# Editing an antibody Fv against a CENP-V/GFA domain-containing protein

The target was a CENP-V/GFA domain-containing protein from Pseudomonadota.

Target sequence: MIKGSCLCGDIRYTTEAAPQGASMCHCGQCRRQSGGVWSSAFVPEADLTITGPVSWFAASDTAKRGFCARCGSFLFWKANDEDTISFSLGSVDGPTGLRLTKHIFVAGKGDYYDIADDAPHKD

Starting Fv, numbered sequentially along each chain: VH: QVQLVQSGAEVKKPGASVKVSCKAFGYTFTTHGMHWVRQAPGQGLEWVGWINIYKGETNYAQKFQGRVTMTRDTSISTAYMELSRLRSDDTAVYYCARNLRHYRSFDIWGQGTMVTVSS VL: DIQMTQSPSSVSASVGDRVTIACRASESVFFNLNWYQQRPGKAPQLLIYAAEDLASGVPSRFSGSGSGTDFTLTINSLQPEDFATYYCQQSFEMPRTFGGGTKLEIK

Predicted starting complex, target first:
Amino acid sequence: MIKGSCLCGDIRYTTEAAPQGASMCHCGQCRRQSGGVWSSAFVPEADLTITGPVSWFAASDTAKRGFCARCGSFLFWKANDEDTISFSLGSVDGPTGLRLTKHIFVAGKGDYYDIADDAPHKD
Amino acid sequence: QVQLVQSGAEVKKPGASVKVSCKAFGYTFTTHGMHWVRQAPGQGLEWVGWINIYKGETNYAQKFQGRVTMTRDTSISTAYMELSRLRSDDTAVYYCARNLRHYRSFDIWGQGTMVTVSS
Amino acid sequence: DIQMTQSPSSVSASVGDRVTIACRASESVFFNLNWYQQRPGKAPQLLIYAAEDLASGVPSRFSGSGSGTDFTLTINSLQPEDFATYYCQQSFEMPRTFGGGTKLEIK
Repeated sequence: MIKGSCLCGDIRYTTEAAPQGASMCHCGQCRRQSGGVWSSAFVPEADLTITGPVSWFAASDTAKRGFCARCGSFLFWKANDEDTISFSLGSVDGPTGLRLTKHIFVAGKGDYYDIADDAPHKD
Repeated sequence: QVQLVQSGAEVKKPGASVKVSCKAFGYTFTTHGMHWVRQAPGQGLEWVGWINIYKGETNYAQKFQGRVTMTRDTSISTAYMELSRLRSDDTAVYYCARNLRHYRSFDIWGQGTMVTVSS
Repeated sequence: DIQMTQSPSSVSASVGDRVTIACRASESVFFNLNWYQQRPGKAPQLLIYAAEDLASGVPSRFSGSGSGTDFTLTINSLQPEDFATYYCQQSFEMPRTFGGGTKLEIK
């Protein structure tokens, strides 16, 4: 079981599903919202239970981003036409039990860091 | 083990409707969306639409908007596509295809259902 | 809608040959590009997803490459079972769109 929360604790989530896709997103939207780079995993939407007042921002016509309006934590990403929901690995309570498997949108990478691991890159 | 089994071939007259079924086996039905794709004889693949099996939300290609309805019955793990006001150019094999979660590919396909529309 | 253009529309080749099939999107789909194989009379089967990732059970003689708008499927050392039609498909947005197909025929 994975449990997670925003910084202030107003939003909590749980899943019994095994998360997949532990990835690092280097796109500009993820950099702006996270302040660096955004790490996430995903589960079927049916398997993620969310409680609390999530604010949703549609940065595009194809996806929305879930965050806490009180503390600013960036928690969720959801494609409008997809069966899964992504959640922030940084918002997981305690150890995640996951290792990074890929970097995505690497063409948008910031100049302020290097990718030091050998995980595959997607642009 | 994981498979999609579709209903049998249909012969219809112009103006009629057809409802094709797609029964899922070997996985939890509500955890994957379902696409419908058709292929006219000797032609390429054409996306018809998609249904979110969990929520029931749909998205249809514009040319089918108003004529297609996609539904599901989660109690029997079955998805449906109904196409109304049939025309001769709707003659095609209709496939259901399971959405590979997150990567948006069609990882499991049904065997196809031939729908023939002739007067 | 994103238009997908495949080339060539057909190719004749012999067992053991190397074949390359191109796919171009009318606008960037990033890595959201899939390849399917369809044998005569059969349903399509997923070969490659996310531009270069092989689907389960797909032989290593198949490879995909590309990002953005230009993509390639490569088949090394053709086998008799590889004579089929190949389709690319973008999965960046709905509607999902397919290339027109490339028929690979025995020479």

All structures and binding effects described here were computed, and none was measured.

## Light M94G

The first variant removed the side chain of light M94, which lay in CDR-L3 against target D81. With M94G, the Fv was predicted to bind less readily than the starting design, which remained the baseline. No reliable pose emerged. Glycine offers no side chain to D81 and can loosen a loop, and either effect may have mattered.

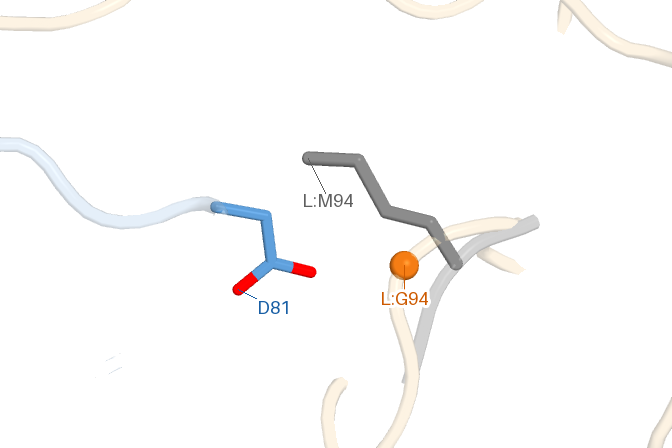
Light M94G overlaid on the earlier pose near target D81, with the old side chain gray, the new one orange and target residues blue. Each close-up shows one of several predicted models, with close polar atoms joined by dashes; the description keeps to bonds found in a majority of the models.

## Light F31M

Light F31, in CDR-L1, rested against target I104, F105 and K122. Changing it to methionine made predicted binding weaker. The complex could not be modelled with confidence, but a flexible chain was probably a poor substitute for a flat ring on this largely nonpolar patch.

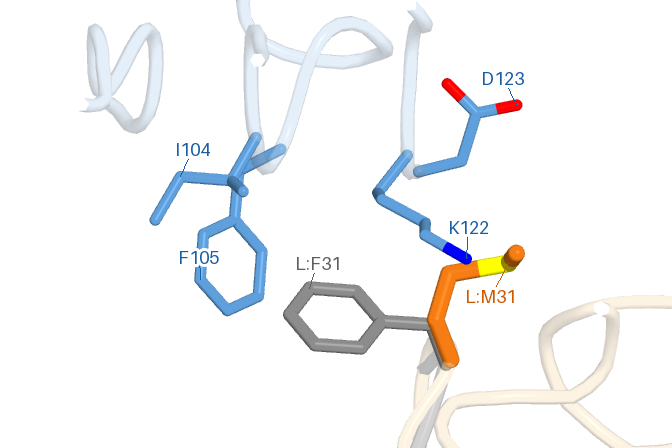
Light F31M overlaid on the earlier pose, with target I104, F105, K122 and D123.

## Heavy Y54M

Heavy Y54, in CDR-H2, covered A46 in a target helix. When it became methionine, the Fv was expected to bind less strongly. The new contacts were uncertain. Plausibly a small, exposed alanine is better covered by a broad ring than by a narrow chain.

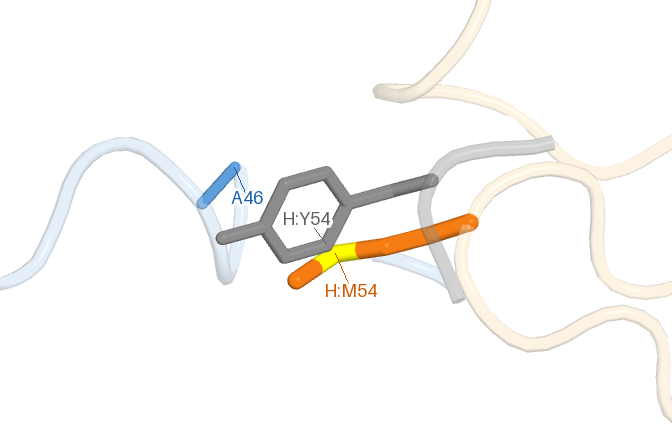
Heavy Y54M beside target A46.

## Heavy H32R

Heavy H32, in CDR-H1, only grazed target D83. Compared with the baseline, H32R produced looser predicted binding. There was no dependable pose to explain why, but putting a positive charge near an acidic residue was evidently not enough to help.

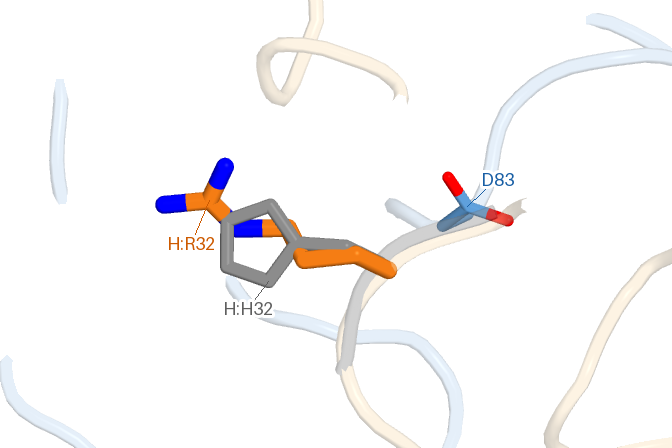
Heavy H32R beside target D83.

## Light E52D

Light E52, in CDR-L2, made only marginal contact with target K122. With aspartate there, the Fv was predicted to bind far more readily, and this variant became the baseline. D52 formed a salt bridge with K122. Since the charge was unchanged, the likely cause was geometry: a side chain shorter by one methylene may have held its carboxylate where the lysine could meet it.

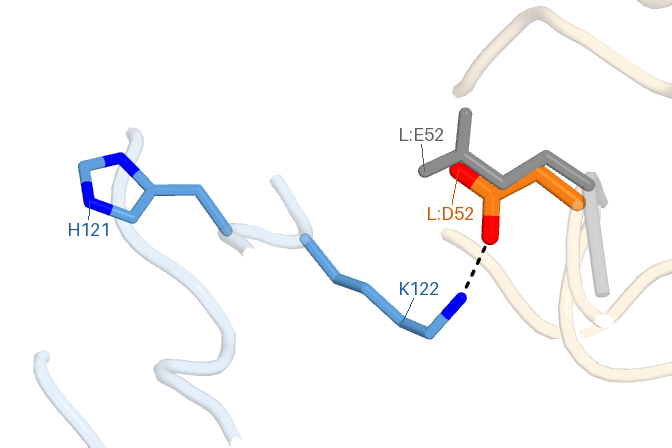
Light E52D with target H121 and K122.

## Heavy Y103F

Heavy Y103, in CDR-H3, was hydrogen-bonded to target K102. Removing its hydroxyl with Y103F made little difference to predicted binding, and the edit was not kept. The phenylalanine settled against target F42, while heavy H102 gained a hydrogen bond to target T84. These contacts may have offset the lost bond, or that bond may have been worth little.

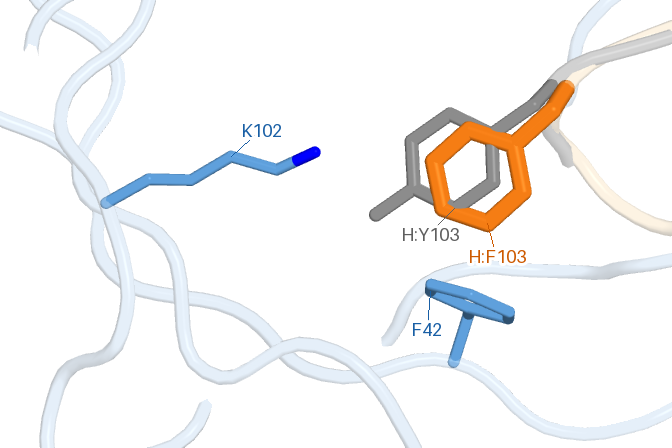
Heavy Y103F with target F42 and K102.

## Light F30Y

Light F30, in CDR-L1, leaned on target F105. Given a tyrosine instead, the Fv was expected to bind about as strongly, so the baseline stood. The ring still met F105, although heavy Y103 lost its hydrogen bond to target K102. The aromatic contact seemed to be what counted, with the hydroxyl adding little.

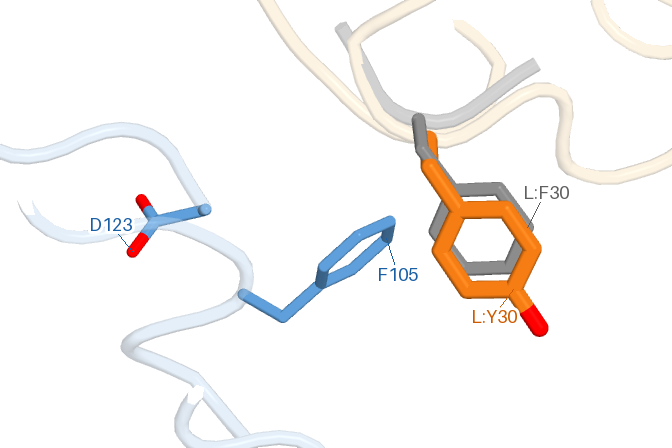
Light F30Y with target F105 and D123.

## Light F31W

This edit enlarged the light F31 ring that sat on target I104, F105 and K122. Against the baseline, F31W produced roughly equivalent computed binding and was not adopted. Tryptophan preserved those contacts and also reached target D123. The site apparently had room for a larger aromatic without rewarding it.

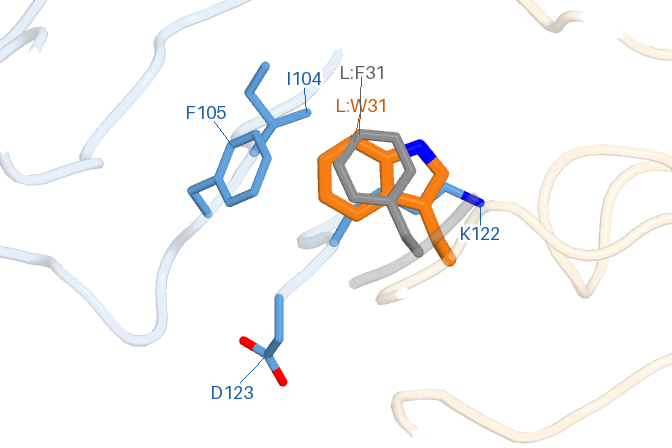
Light F31W with target I104, F105, K122 and D123.

## Light F31L

Leucine was next to replace light F31 over target I104, F105 and K122. Carrying F31L, the Fv was predicted to bind far less readily, and it could not be placed reliably on the target. Taken with methionine and tryptophan, this suggested that the patch needed a broad aromatic face and that hydrophobicity alone would not do.

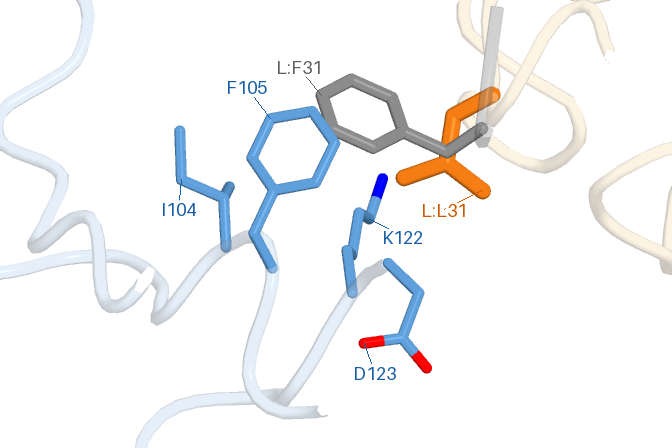
Light F31L with target I104, F105, K122 and D123.

## Light A50R

Light A50, in CDR-L2, hydrogen-bonded through its backbone to target K122. A50R made predicted binding much weaker and left no trustworthy pose. Arginine probably crowded a close approach, and it would also have brought positive charge next to a lysine held by light D52 and D53.

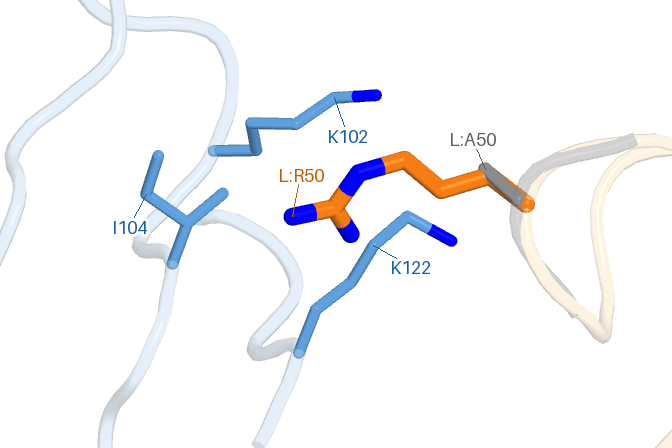
Light A50R overlaid on the earlier pose, with target K102, I104 and K122.

## Light F92Q

Light F92, in CDR-L3, just brushed target T62. When it became glutamine, the Fv was expected to bind about as strongly, and phenylalanine was retained. Q92 found no lasting partner on the target, and the bond from heavy Y103 to target K102 was lost. Position 92 appeared to be peripheral.

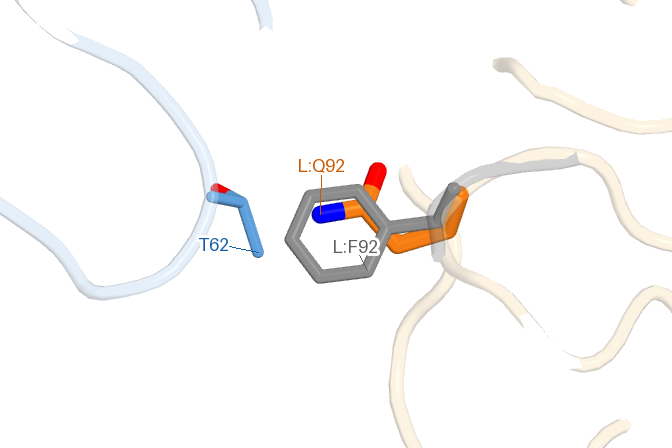
Light F92Q beside target T62.

## Light M94S

Light M94, still lying against target D81, was changed to serine. Relative to the baseline, M94S produced tighter predicted binding and was carried forward alongside light E52D. S94 hydrogen-bonded to D81. New packing also appeared between heavy N59 and target D81, heavy R101 and target D83, and light F92 and target T62. A small hydroxyl donor likely suited the carboxylate better than methionine did, and glycine's result argued that simply making room was insufficient.

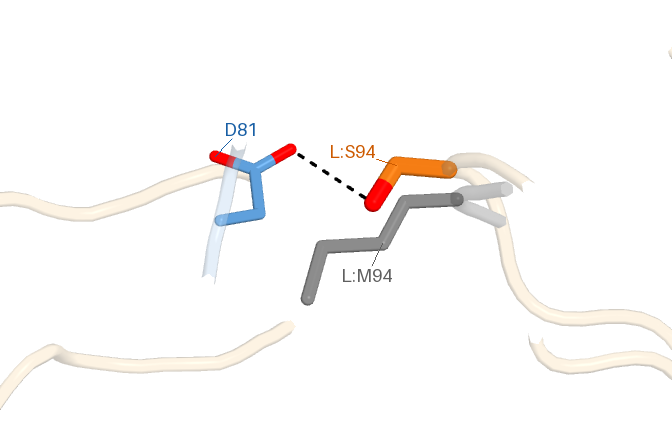
Light M94S beside target D81.

## Heavy R101G

Heavy R101, in CDR-H3, lay across target P44, D83 and T84. With it cut back to glycine, the Fv was predicted to bind more readily, and the edit joined the baseline. G101 itself only skimmed target F42, E82, D83 and T84, but its neighbours gained contacts. Heavy N99 packed against D83, heavy H102 made a backbone hydrogen bond to T84, and heavy Y103 exchanged its bond to target K102 for contact with F42. Less bulk, or a freer backbone, may have let the whole loop seat more closely.

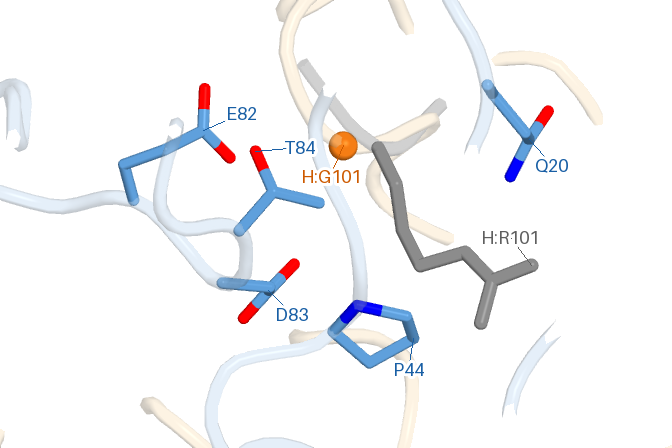
Heavy R101G with target Q20, P44, E82, D83 and T84.

## Heavy N99V

Heavy N99, in CDR-H3, hydrogen-bonded to target E82 and D83 and pressed against the latter. N99V made computed binding far weaker. Valine held no stable contact with the target, heavy H102 lost its backbone bond to E82, and heavy N59 let go of target D81. H102 did reach target W77, and light R96 gained a salt bridge to D81. The likely problem was that valine's nonpolar side chain could not donate hydrogen bonds to this acidic loop.

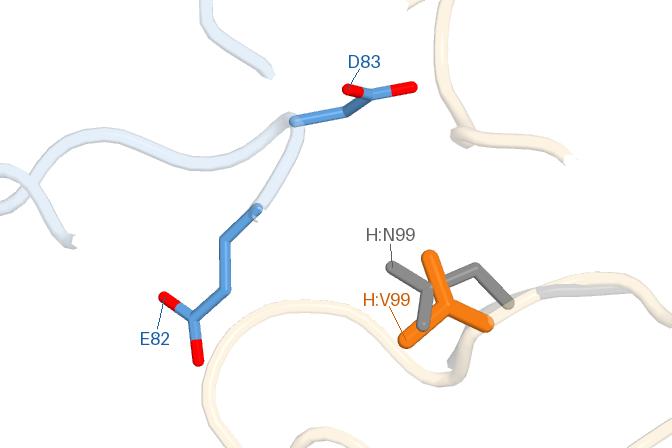
Heavy N99V with target E82 and D83.

## Heavy G33N

Heavy G33, in CDR-H1, made a backbone hydrogen bond to target D83. Once it was changed to asparagine, the Fv was expected to bind less strongly. N33 kept that bond, packed against D83 and bonded to the backbone of target D81, while light R96 gained a salt bridge to target E82. However, heavy W50 lost contact with E82, and heavy N59 lost its hydrogen bond and packing with D81. The added side chain may have nudged the acidic loop away from CDR-H2.

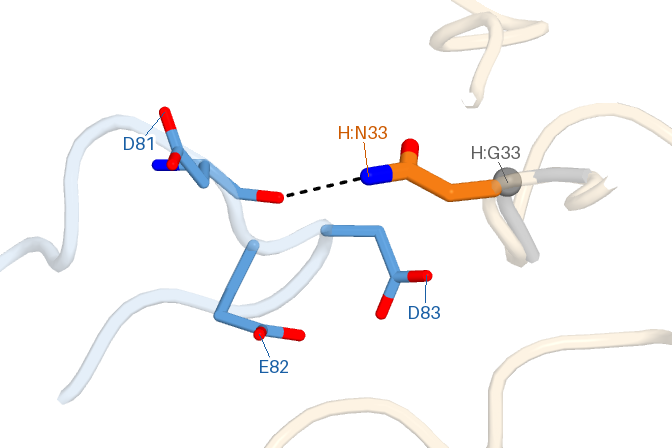
Heavy G33N with target D81, E82 and D83.

## Heavy Y54V

In this baseline, heavy Y54 spanned target E45 and A46. By comparison, Y54V produced looser modelled binding. Valine still touched A46 but no longer reached E45. As with methionine, the inference was that an aliphatic side chain covered this helix less well than the tyrosine ring.

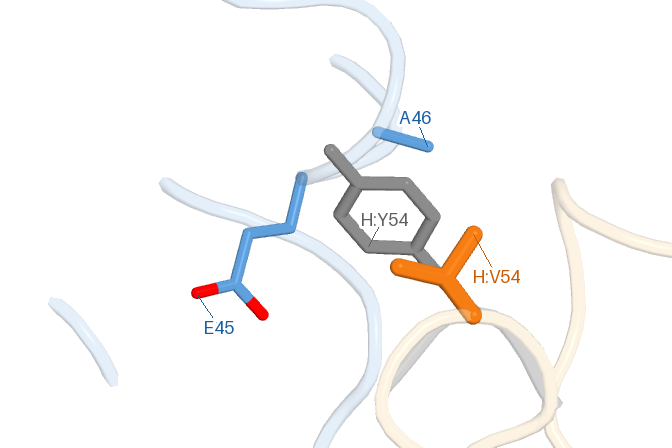
Heavy Y54V with target E45 and A46.

## Heavy G33S

Serine was also tried at heavy G33, whose backbone bonded to target D83. With G33S, the Fv was predicted to bind far less readily. S33 kept the backbone bond and added a side-chain bond and packing to D83. Heavy H102 gained contact with target W77 and a hydrogen bond to target E82, and heavy R104 formed a salt bridge with target D81. Yet heavy W50 again parted from E82, and heavy N59 from D81. That shared loss suggested a side chain here disturbed the fit, though the contacts did not explain why serine cost more than asparagine.

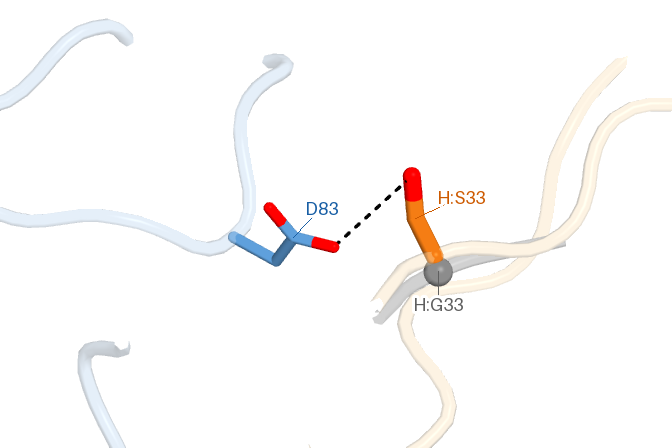
Heavy G33S beside target D83.

## Light E52D/M94S with heavy R101G

The best design overall combined light E52D/M94S with heavy R101G. It was predicted to bind far better than the starting Fv, and its interface was modelled with confidence.

Final Fv: VH: QVQLVQSGAEVKKPGASVKVSCKAFGYTFTTHGMHWVRQAPGQGLEWVGWINIYKGETNYAQKFQGRVTMTRDTSISTAYMELSRLRSDDTAVYYCARNLGHYRSFDIWGQGTMVTVSS VL: DIQMTQSPSSVSASVGDRVTIACRASESVFFNLNWYQQRPGKAPQLLIYAADDLASGVPSRFSGSGSGTDFTLTINSLQPEDFATYYCQQSFESPRTFGGGTKLEIK

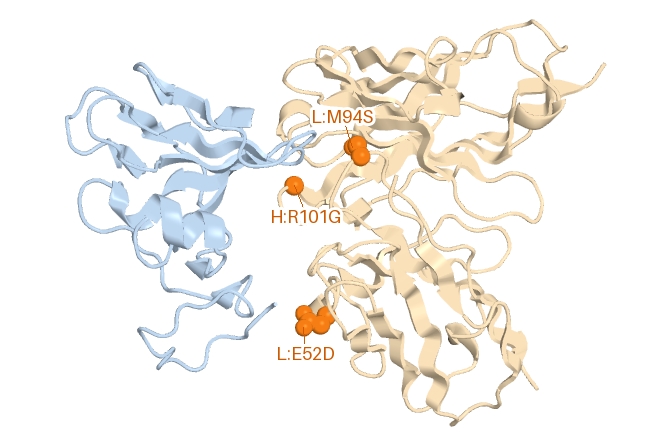
The whole final complex, with the target pale blue, the binder pale orange and the side chains that differ from the start as orange spheres.

The predictions favored a binder that met the target's acidic D81–D83 loop with compact hydrogen-bond donors, namely asparagine at heavy 99 and serine at light 94. Heavy W50, N59 and R104 and light R96 completed that site, though they were never varied. Glycine was preferred at heavy 33 and 101, apparently because it let neighbouring residues seat against the target.

Around target K122, the predictions favored aspartate at light 52, beside light D53, and alanine over arginine at light 50. Aromatic rings did best at light 31, over target I104 and F105, and at heavy 54, over target E45 and A46. Light 30, light 92 and heavy 103 tolerated the edits tried.

The changes to avoid, on these predictions, were aliphatic replacements at light 31 or heavy 54, arginine at heavy 32 or light 50, glycine at light 94, a nonpolar residue at heavy 99, and a side chain at heavy 33, even one that made new hydrogen bonds of its own.